The site on this target, a DUF1488 domain-containing protein from Sphingobium phenoxybenzoativorans, posed a problem of mixed chemistry. Nonpolar side chains lay among arginines along a helix, next to an N-terminal strand with its own positive charges and backbone hydrogen-bonding groups. A binder had to cover the greasy parts without stranding polar groups away from water. All structures and binding outcomes here were computed, not measured.

Target sequence: MGRIKLTFDWANARAKDGALWIDCHDGSNIVAKISQDTMNAAIKGASSDLIDHERGRRQWLETAIRRRYIATRASGGATKRRPDHVEVLIVGKEDFA

Starting binder, a 125-residue nanobody: DVQLVESGGGLVQPGGSLRLSCAASGRTSSIAAMGWFRQAPGKAREFVVAIFWNGDTDDAVSLEGRFTISRDNAKNTVYLQINSLRPEDTAVYYCASYVVEPTSEGYFQITEVYWGQGTLVTVSS

Predicted structure:
């Protein structure tokens, strides 16, 4: 039994290949990917007051990444995977809903 | 399907403590994780804490360890202990369950999220 500490490295966040990439760490290296299409869909459903400030936007994005992280880890607990590469979390529209 | 019933919300004073409960029913054997999120007025929903079937826990670093999750497997219930309550903790607190199901093909598992209706915590001076 352990305590997970998921952290976000916003200093290295980058736009590349039509997506936003955010480095994360939970004891292993993880990269969250949010495609432009996903971002566009999520923004349509978001309040402008919510995401107009960088602090609010980061929290909104972090919550979506967290939802995907938990879902992925829950699934990984049921199916073993080899951790020999950086895990990519593909954040989808459902993670913003 | 999984149903979640939250309880324990209410009005509390700053510096106080509160324990929220979330009882799960239905297909509880398929639950791989449970957790708590919260949403303050005018803000995005925010992750608070989760517990996985293997007992691992995950809590938001920004909340400074004031939020602790525990689980009672006999009751299919998770608890959120909130200590040193502050006015900014005022929010609707949502329980979530992460259910892992096989697909119709049997090769893949999917995770579905079920949410409770929320319980309001108000911290007022």
């Amino acid at each position: 039994m352990g305590r997970i500490k998921l952290t976000f490295d916003w200093a290295n966040a980058r736009a590349k290949d039509g997506a936003l990439w955010i480095d994360c760490h939970d004891g292993s290296n993880i990269v969250a990917k949010i495609s432009q299409d996903t971002m566009n869909a999520a923004i349509k459903g978001a309040s402008s007051d919510l995401i107009d400030h960088e602090r609010g936007r980061r929290q909104w994005l972090e919550t979506a990444i967290r939802r995907r992280y938990i879902a992925t880890r829950a699934s990984g607990g049921a199916t073993k995977r080899r951790p020999d590469h950086v895990e990519v979390l593909i954040v989808g529209k459902e993670d913003f809903a | 399907d999984v149903q979640l019933v939250e309880s324990g919300g209410g009005l509390v004073q700053p510096g106080g403590s509160l324990r929220l409960s979330c009882a799960a029913s239905g297909r509880t054997s398929s639950i791989a994780a449970m957790g708590w999120f919260r949403q303050a007025p005018g803000k995005a929903r925010e992750f608070v804490v989760a517990i996985f079937w293997n007992g691992d826990t995950d809590d938001a670093v920004s909340l400074e360890g004031r939020f602790t999750i525990s689980r009672d497997n006999a009751k299919n219930t998770v608890y959120l202990q909130i200590n040193s309550l502050r006015p900014e903790d005022t929010a609707v607190y949502y329980c979530a369950s992460y259910v892992v199901e096989p697909t119709s093909e049997g090769y893949f598992q999917i995770t579905e999220v079920y949410w409770g209706q929320g319980t309001l915590v108000t911290v007022s001076s």

Residues are numbered sequentially along each chain, not by an antibody scheme. In the starting model, binder framework residues F37, F47 and W115 lay against the target helix at T63, R66, R67 and I70. The binder's CDR2 loop ran beside the target strand from G2 to I4, and its CDR3 reached target I70, A71, A74 and S75. Each mutant was made from the parent sequence, meaning the best design so far, and compared with it. All substitutions were in the binder.

## Mutant 1: T111V

Binder T111, in CDR3, rested against target A71. Replacing it with valine was expected to hurt binding badly, and the mutant could not be placed on the target with confidence. Valine is nearly the shape of threonine, so the missing hydroxyl may have mattered, perhaps to the loop's conformation. The contacts offered no explanation.

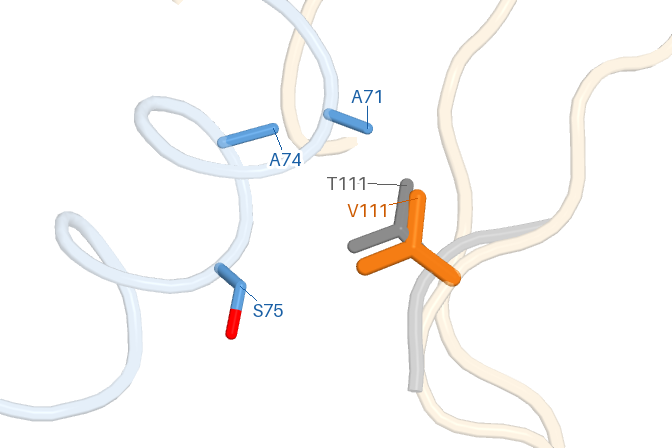
T111V laid onto the parent's pose near target A71, A74 and S75, with the old side chain gray, the new one orange and target residues blue. Throughout, dashed lines are the polar contacts of just the one model drawn; the text counts only contacts that most of the models share.

## Mutant 2: T57H+V100A

Binder T57 paired its backbone with target G2 and I4, while binder V100 leaned on target A74 and S75. The pair of substitutions was expected to hurt severely, and no reliable complex emerged. Histidine favors an extended strand less than threonine does, and alanine covers less surface than valine, so either could have been responsible.

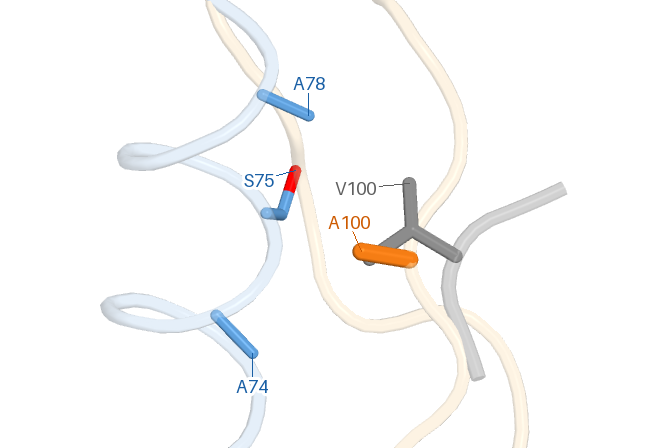
V100A laid onto the parent's pose, with target A74, S75 and A78.

## Mutant 3: F52L+D59N+Q109E

Binder F52 lay against target I4, I70 and R73, binder D59 formed a salt bridge with target R3, and binder Q109 grazed target S75. Changing all three was expected to do great harm, and the binding geometry became uncertain. Losing the aromatic ring or the salt bridge seemed a likely cause, but the substitutions could not be separated.

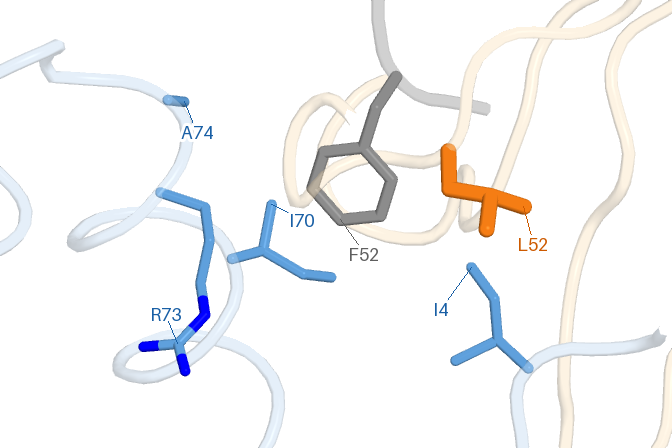
F52L with target I4, I70, R73 and A74.

## Mutant 4: A50F+D56W

Binder A50 only brushed target I70. Binder D56 sat against target G2, hydrogen-bonded to its backbone and formed a salt bridge with target R73. This mutant was expected to hurt binding greatly. F50 now pressed on target I70 and W56 on target G2, R3 and I4, but both polar interactions were gone. The added bulk apparently did not repay that loss, or crowded the site.

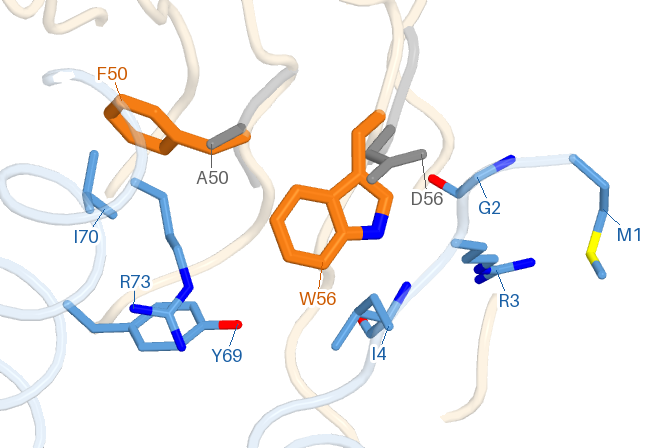
D56W and A50F with target M1 through I4, Y69, I70 and R73.

## Mutant 5: W53R+Q109K

Binder W53 had no consistent contact with the target, and binder Q109 just reached target S75. Together these substitutions were expected to help, and the mutant became the parent sequence. R53 still made no lasting contact, K109 only skimmed target S75, and binder A44 lost its contact with target L50. The interface did not account for the gain.

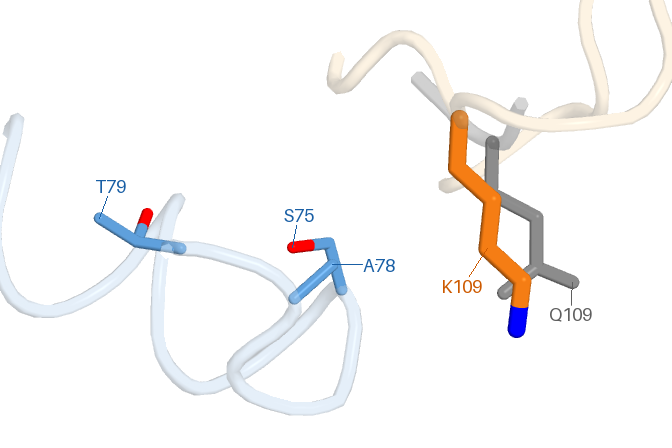
Q109K with target S75, A78 and T79.

## Mutant 6: D56Y+T57E+D59W

Three CDR2 residues changed at once: D56, which engaged target G2 and R73; T57, which paired with the target strand; and D59, the partner of target R3. The combination was expected to hurt a great deal. Only glancing contacts remained, from Y56 to target R3, E57 to target M1, R3 and I4, and W59 to target R66. With their hydrogen bonds and salt bridges gone, the loop had probably lost its hold on the strand.

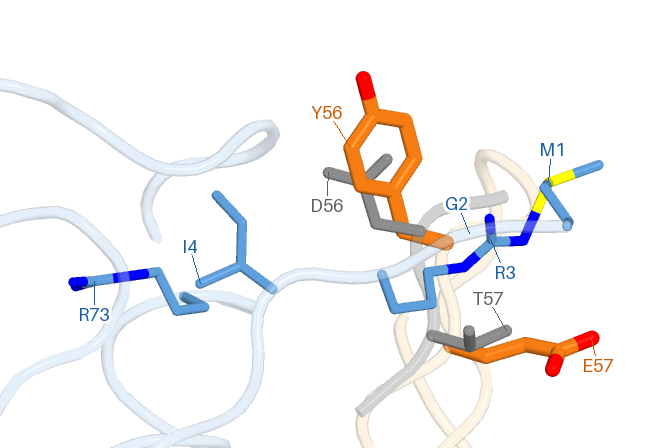
T57E and D56Y with target M1 through I4 and R73.

## Mutant 7: Y98E

Binder Y98, in CDR3, covered target I70 and A71. Glutamate here was expected to hurt sharply, and no dependable pose was found. Although target R67 was nearby, the immediate partners were nonpolar. Removing a ring and setting a carboxylate against them probably cost both packing and hydration.

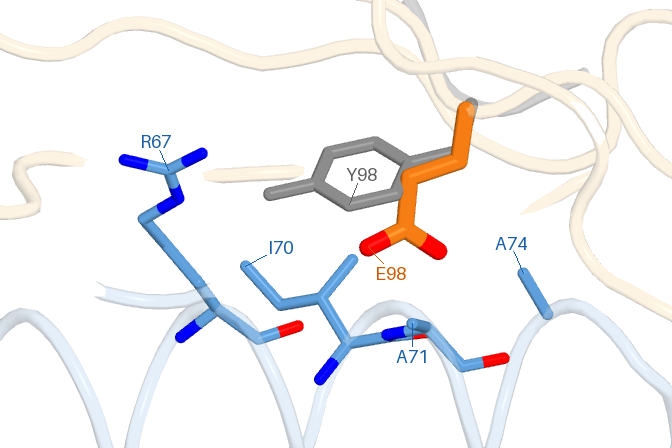
Y98E laid onto the parent's pose, with target R67, I70, A71 and A74.

## Mutant 8: F52T

In this parent sequence, binder F52 spanned target I4, I70, R73 and A74. Threonine was expected to hurt heavily, leaving no credible placement on the target. As a lone substitution, it showed that this position mattered to the prediction. A short, polar side chain presumably could not cover the surface that the ring had.

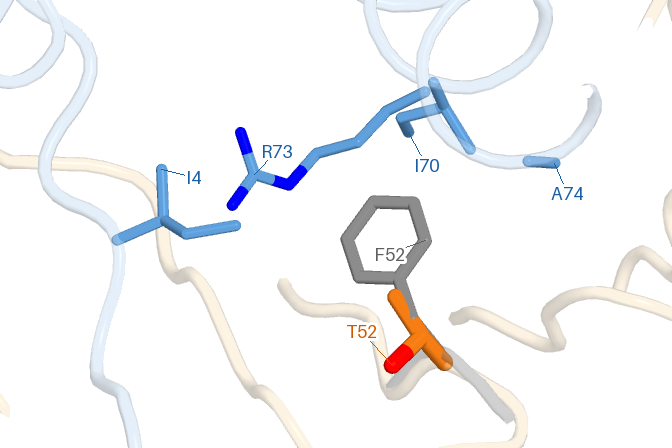
F52T laid onto the parent's pose, with target I4, I70, R73 and A74.

## Mutant 9: G55E+Y98P+V100P

Binder G55 lightly touched target G2, binder Y98 lay on target I70 and A71, and binder V100 on target A74 and S75. The three substitutions were expected to be very damaging, and the complex could not be modelled confidently. Proline restricts the backbone and removes a hydrogen-bond donor, so two could have distorted CDR3. Replacing a flexible glycine may also have strained CDR2.

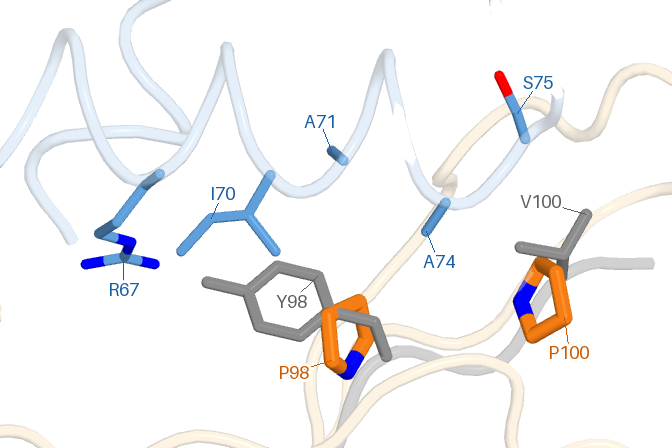
Y98P and V100P laid onto the parent's pose, with target R67, I70, A71, A74 and S75.

## Mutant 10: Y98F

This substitution removed only the hydroxyl from binder Y98, whose partners were target I70 and A71. It was expected to help, and it entered the parent sequence. F98 kept both contacts and added target R67. Taken with the glutamate result, this suggested a preference for a nonpolar ring, which can lie along an arginine side chain without having a hydroxyl to satisfy.

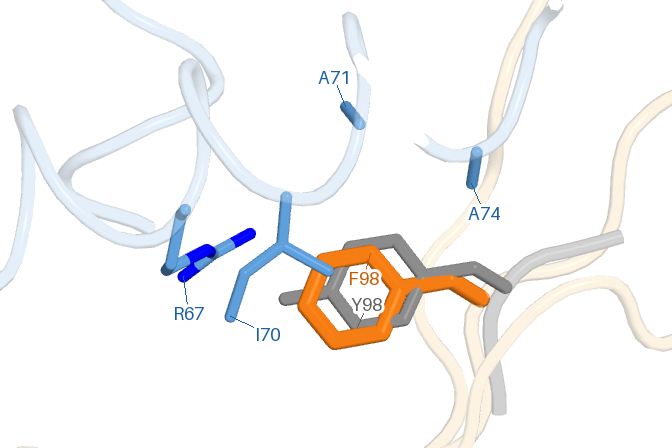
Y98F with target R67, I70, A71 and A74.

## Mutant 11: D56N+D58L+I110V

Binder D56 hydrogen-bonded to target G2 and paired with target R73. Binder D58 touched target I4 and formed a salt bridge with target R66, while binder I110 had no regular target contact. The set was expected to help, and all three were carried forward.

N56 kept the hydrogen bond to target G2, and L58 nestled among target I4, K5, Y69 and I70. V110 met target A71 and A74 and made a backbone hydrogen bond with target S75. Elsewhere, binder F47 gained a backbone hydrogen bond with target T63 and binder A50 settled on target I70. Against that, binder F52 left target I4, binder V100 left target A74 and S75, and binder R45 sat near the like-charged target R67. Better nonpolar packing plausibly outweighed two lost salt bridges, though no single substitution could be credited.

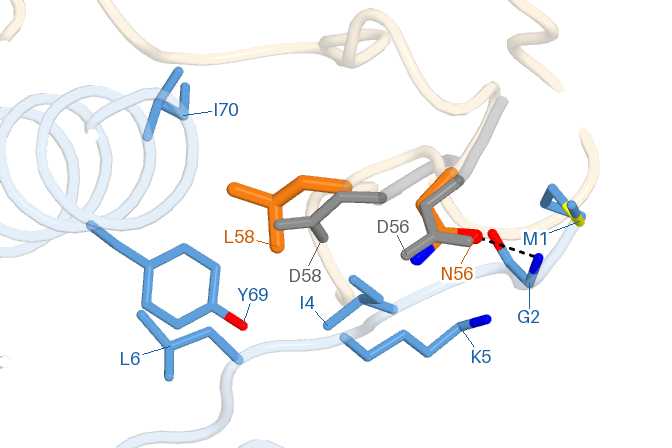
D58L and D56N with target M1, G2, I4, K5, L6, Y69 and I70.

## Mutant 12: D59E

Binder D59 held a salt bridge with target R3 and paired its backbone with target I4. Lengthening it to glutamate was expected to make little difference, so the parent sequence stayed. E59 preserved both interactions, probably because the flexible arginine could meet a carboxylate at either distance.

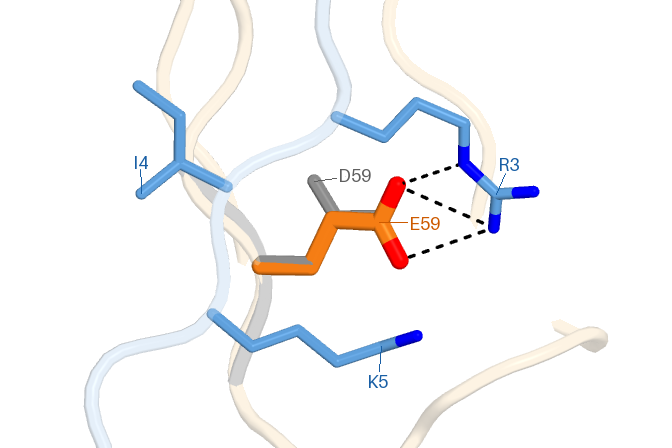
D59E with target R3, I4 and K5.

## Mutant 13: A50I+N56L

Binder A50 was in contact with target I70, and binder N56 hydrogen-bonded to the backbone of target G2. The two substitutions were expected to hurt badly. I50 still touched target I70, while L56 lay on target G2 and I4 without the hydrogen bond. The whole binder shifted, gaining a few contacts but lifting its F37 off target T63 and R67 and its A32 off target A74. As in mutant 4, crowding at binder position 50 or lost polarity at 56 could have been the cause.

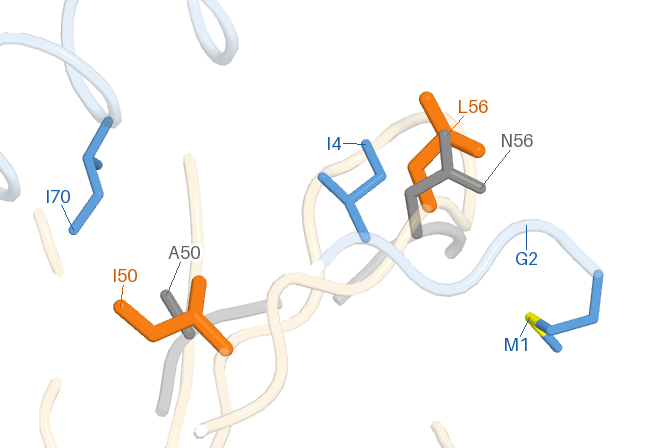
N56L and A50I with target M1, G2, I4 and I70.

## Mutant 14: F52Y+L58T

Binder F52 covered target I70, R73 and A74, and binder L58 touched target I4, K5, Y69 and I70. Making both more polar was expected to hurt. Y52 kept the ring's contacts, but T58 reached only target I4, adding a hydrogen bond to its backbone. Binder F47 lost its bond to target T63, and binder K109 left target S75. Reduced packing at position 58 was a plausible cause, though the new tyrosine hydroxyl may have contributed.

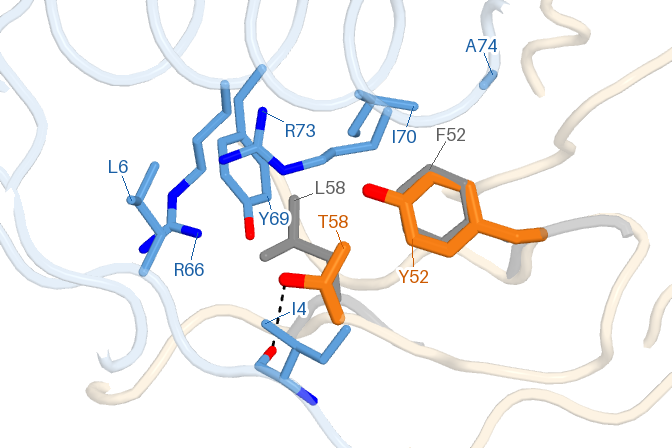
L58T and F52Y with target I4, L6, R66, Y69, I70, R73 and A74.

## Mutant 15: K109E

Binder K109 rested on target S75. Reversing its charge was expected to neither help nor hurt, and lysine was retained. E109 made the same contact with this uncharged partner. Charge here therefore seemed unimportant, making it an unlikely explanation for mutants 3 and 5.

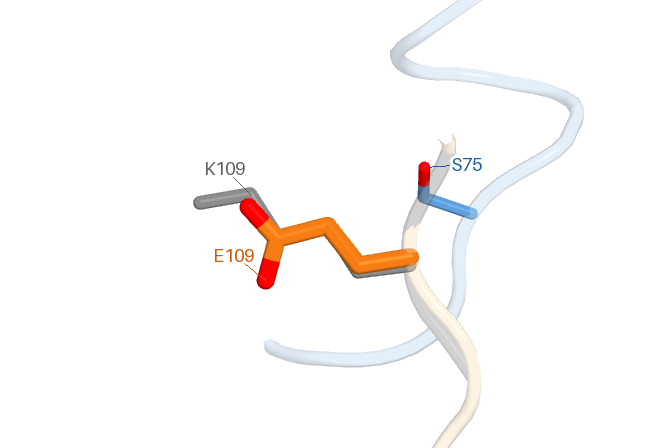
K109E with target S75.

## Mutant 16: F52I+L58I+Y107K

Binder F52 and L58 shared target I70, with F52 extending to target R73 and A74, and L58 to target I4, K5 and Y69. Binder Y107 lay over target G76 and G77. This trio was expected to hurt. I52 retained only target R73, I58 only target Y69 and I70, and K107 hardly reached target G76. Binder D59 gained a salt bridge with target K5, but binder F47 and K109 lost the same interactions as in mutant 14. Thinner packing at all three positions probably explained the decline.

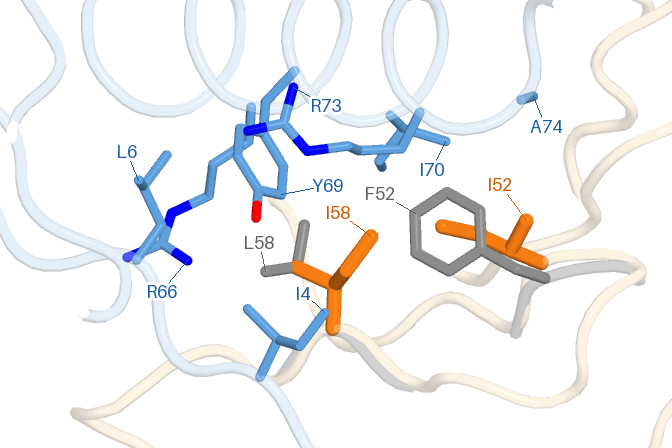
L58I and F52I with target I4, L6, R66, Y69, I70, R73 and A74.

## Mutant 17: N56M+F98M+V110Y

Binder N56 hydrogen-bonded to target G2, and binder F98 lay on target R67, I70 and A71. Binder V110 touched target A71 and A74 and bonded through its backbone to target S75. The mutant was expected to hurt severely. M56 traded the hydrogen bond for contact with target M1, G2 and I4, M98 lost target R67, and Y110 made no persistent contact. Binder V100 and F108 picked up target S75, but binder Y107 came off target G76 and G77, and F108 lost its backbone pairing with target G76. Tyrosine may have been too large for position 110, though all three substitutions removed interactions.

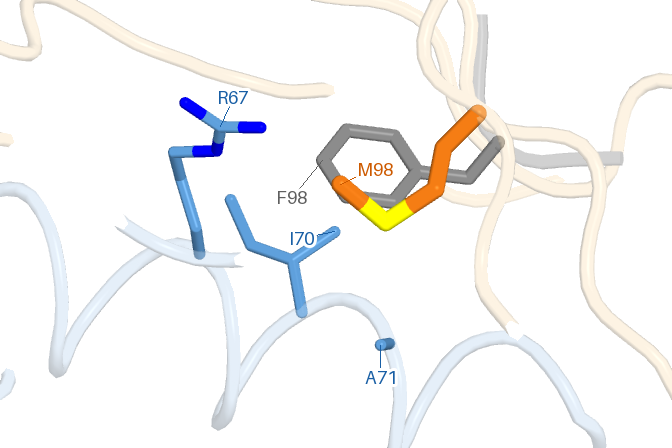
F98M with target R67, I70 and A71.

## What this target wanted

The best design was mutant 11, carrying W53R+D56N+D58L+Y98F+Q109K+I110V. Its modelled interface was confident, and it was predicted to bind far better than the starting nanobody.

Final sequence: DVQLVESGGGLVQPGGSLRLSCAASGRTSSIAAMGWFRQAPGKAREFVVAIFRNGNTLDAVSLEGRFTISRDNAKNTVYLQINSLRPEDTAVYYCASFVVEPTSEGYFKVTEVYWGQGTLVTVSS

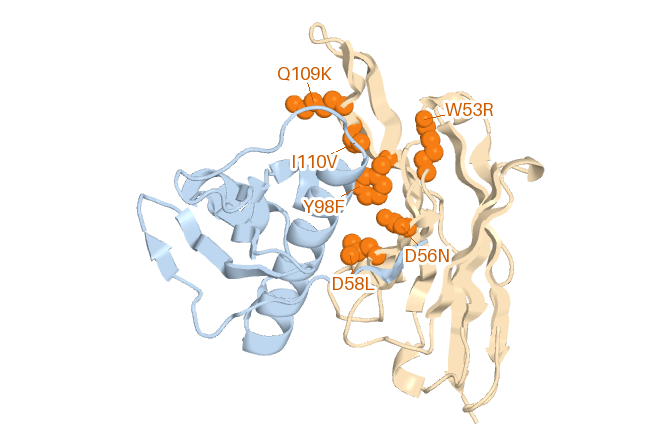
The final complex, with the target pale blue, the binder pale orange and side chains that differ from the start as orange spheres.

The predictions favored nonpolar cover around target I70. Phenylalanine at binder positions 52 and 98 had the most direct support, from single substitutions. Leucine at 58, lying between the target's strand and helix, and a compact valine at 110 were favored as part of a group. Binder Y107 and F108 held the target loop at G76. Framework residues F37, F47 and W115 lay along the helix, but were never varied.

Along the target's N-terminal strand, the predictions favored polar recognition: a small hydrogen-bonding side chain at binder position 56, backbone pairing through T57, and aspartate or glutamate at 59 facing target R3. The salt bridges to target R66 and R73 appeared dispensable when packing improved, and binder position 109 accepted either charge.

The predictions argued against a charge at binder position 98, a small polar residue at 52, and valine in place of T111. Enlarging A50, putting large or greasy residues at 56, and introducing prolines into CDR3 also fared poorly, though only in combination with other substitutions.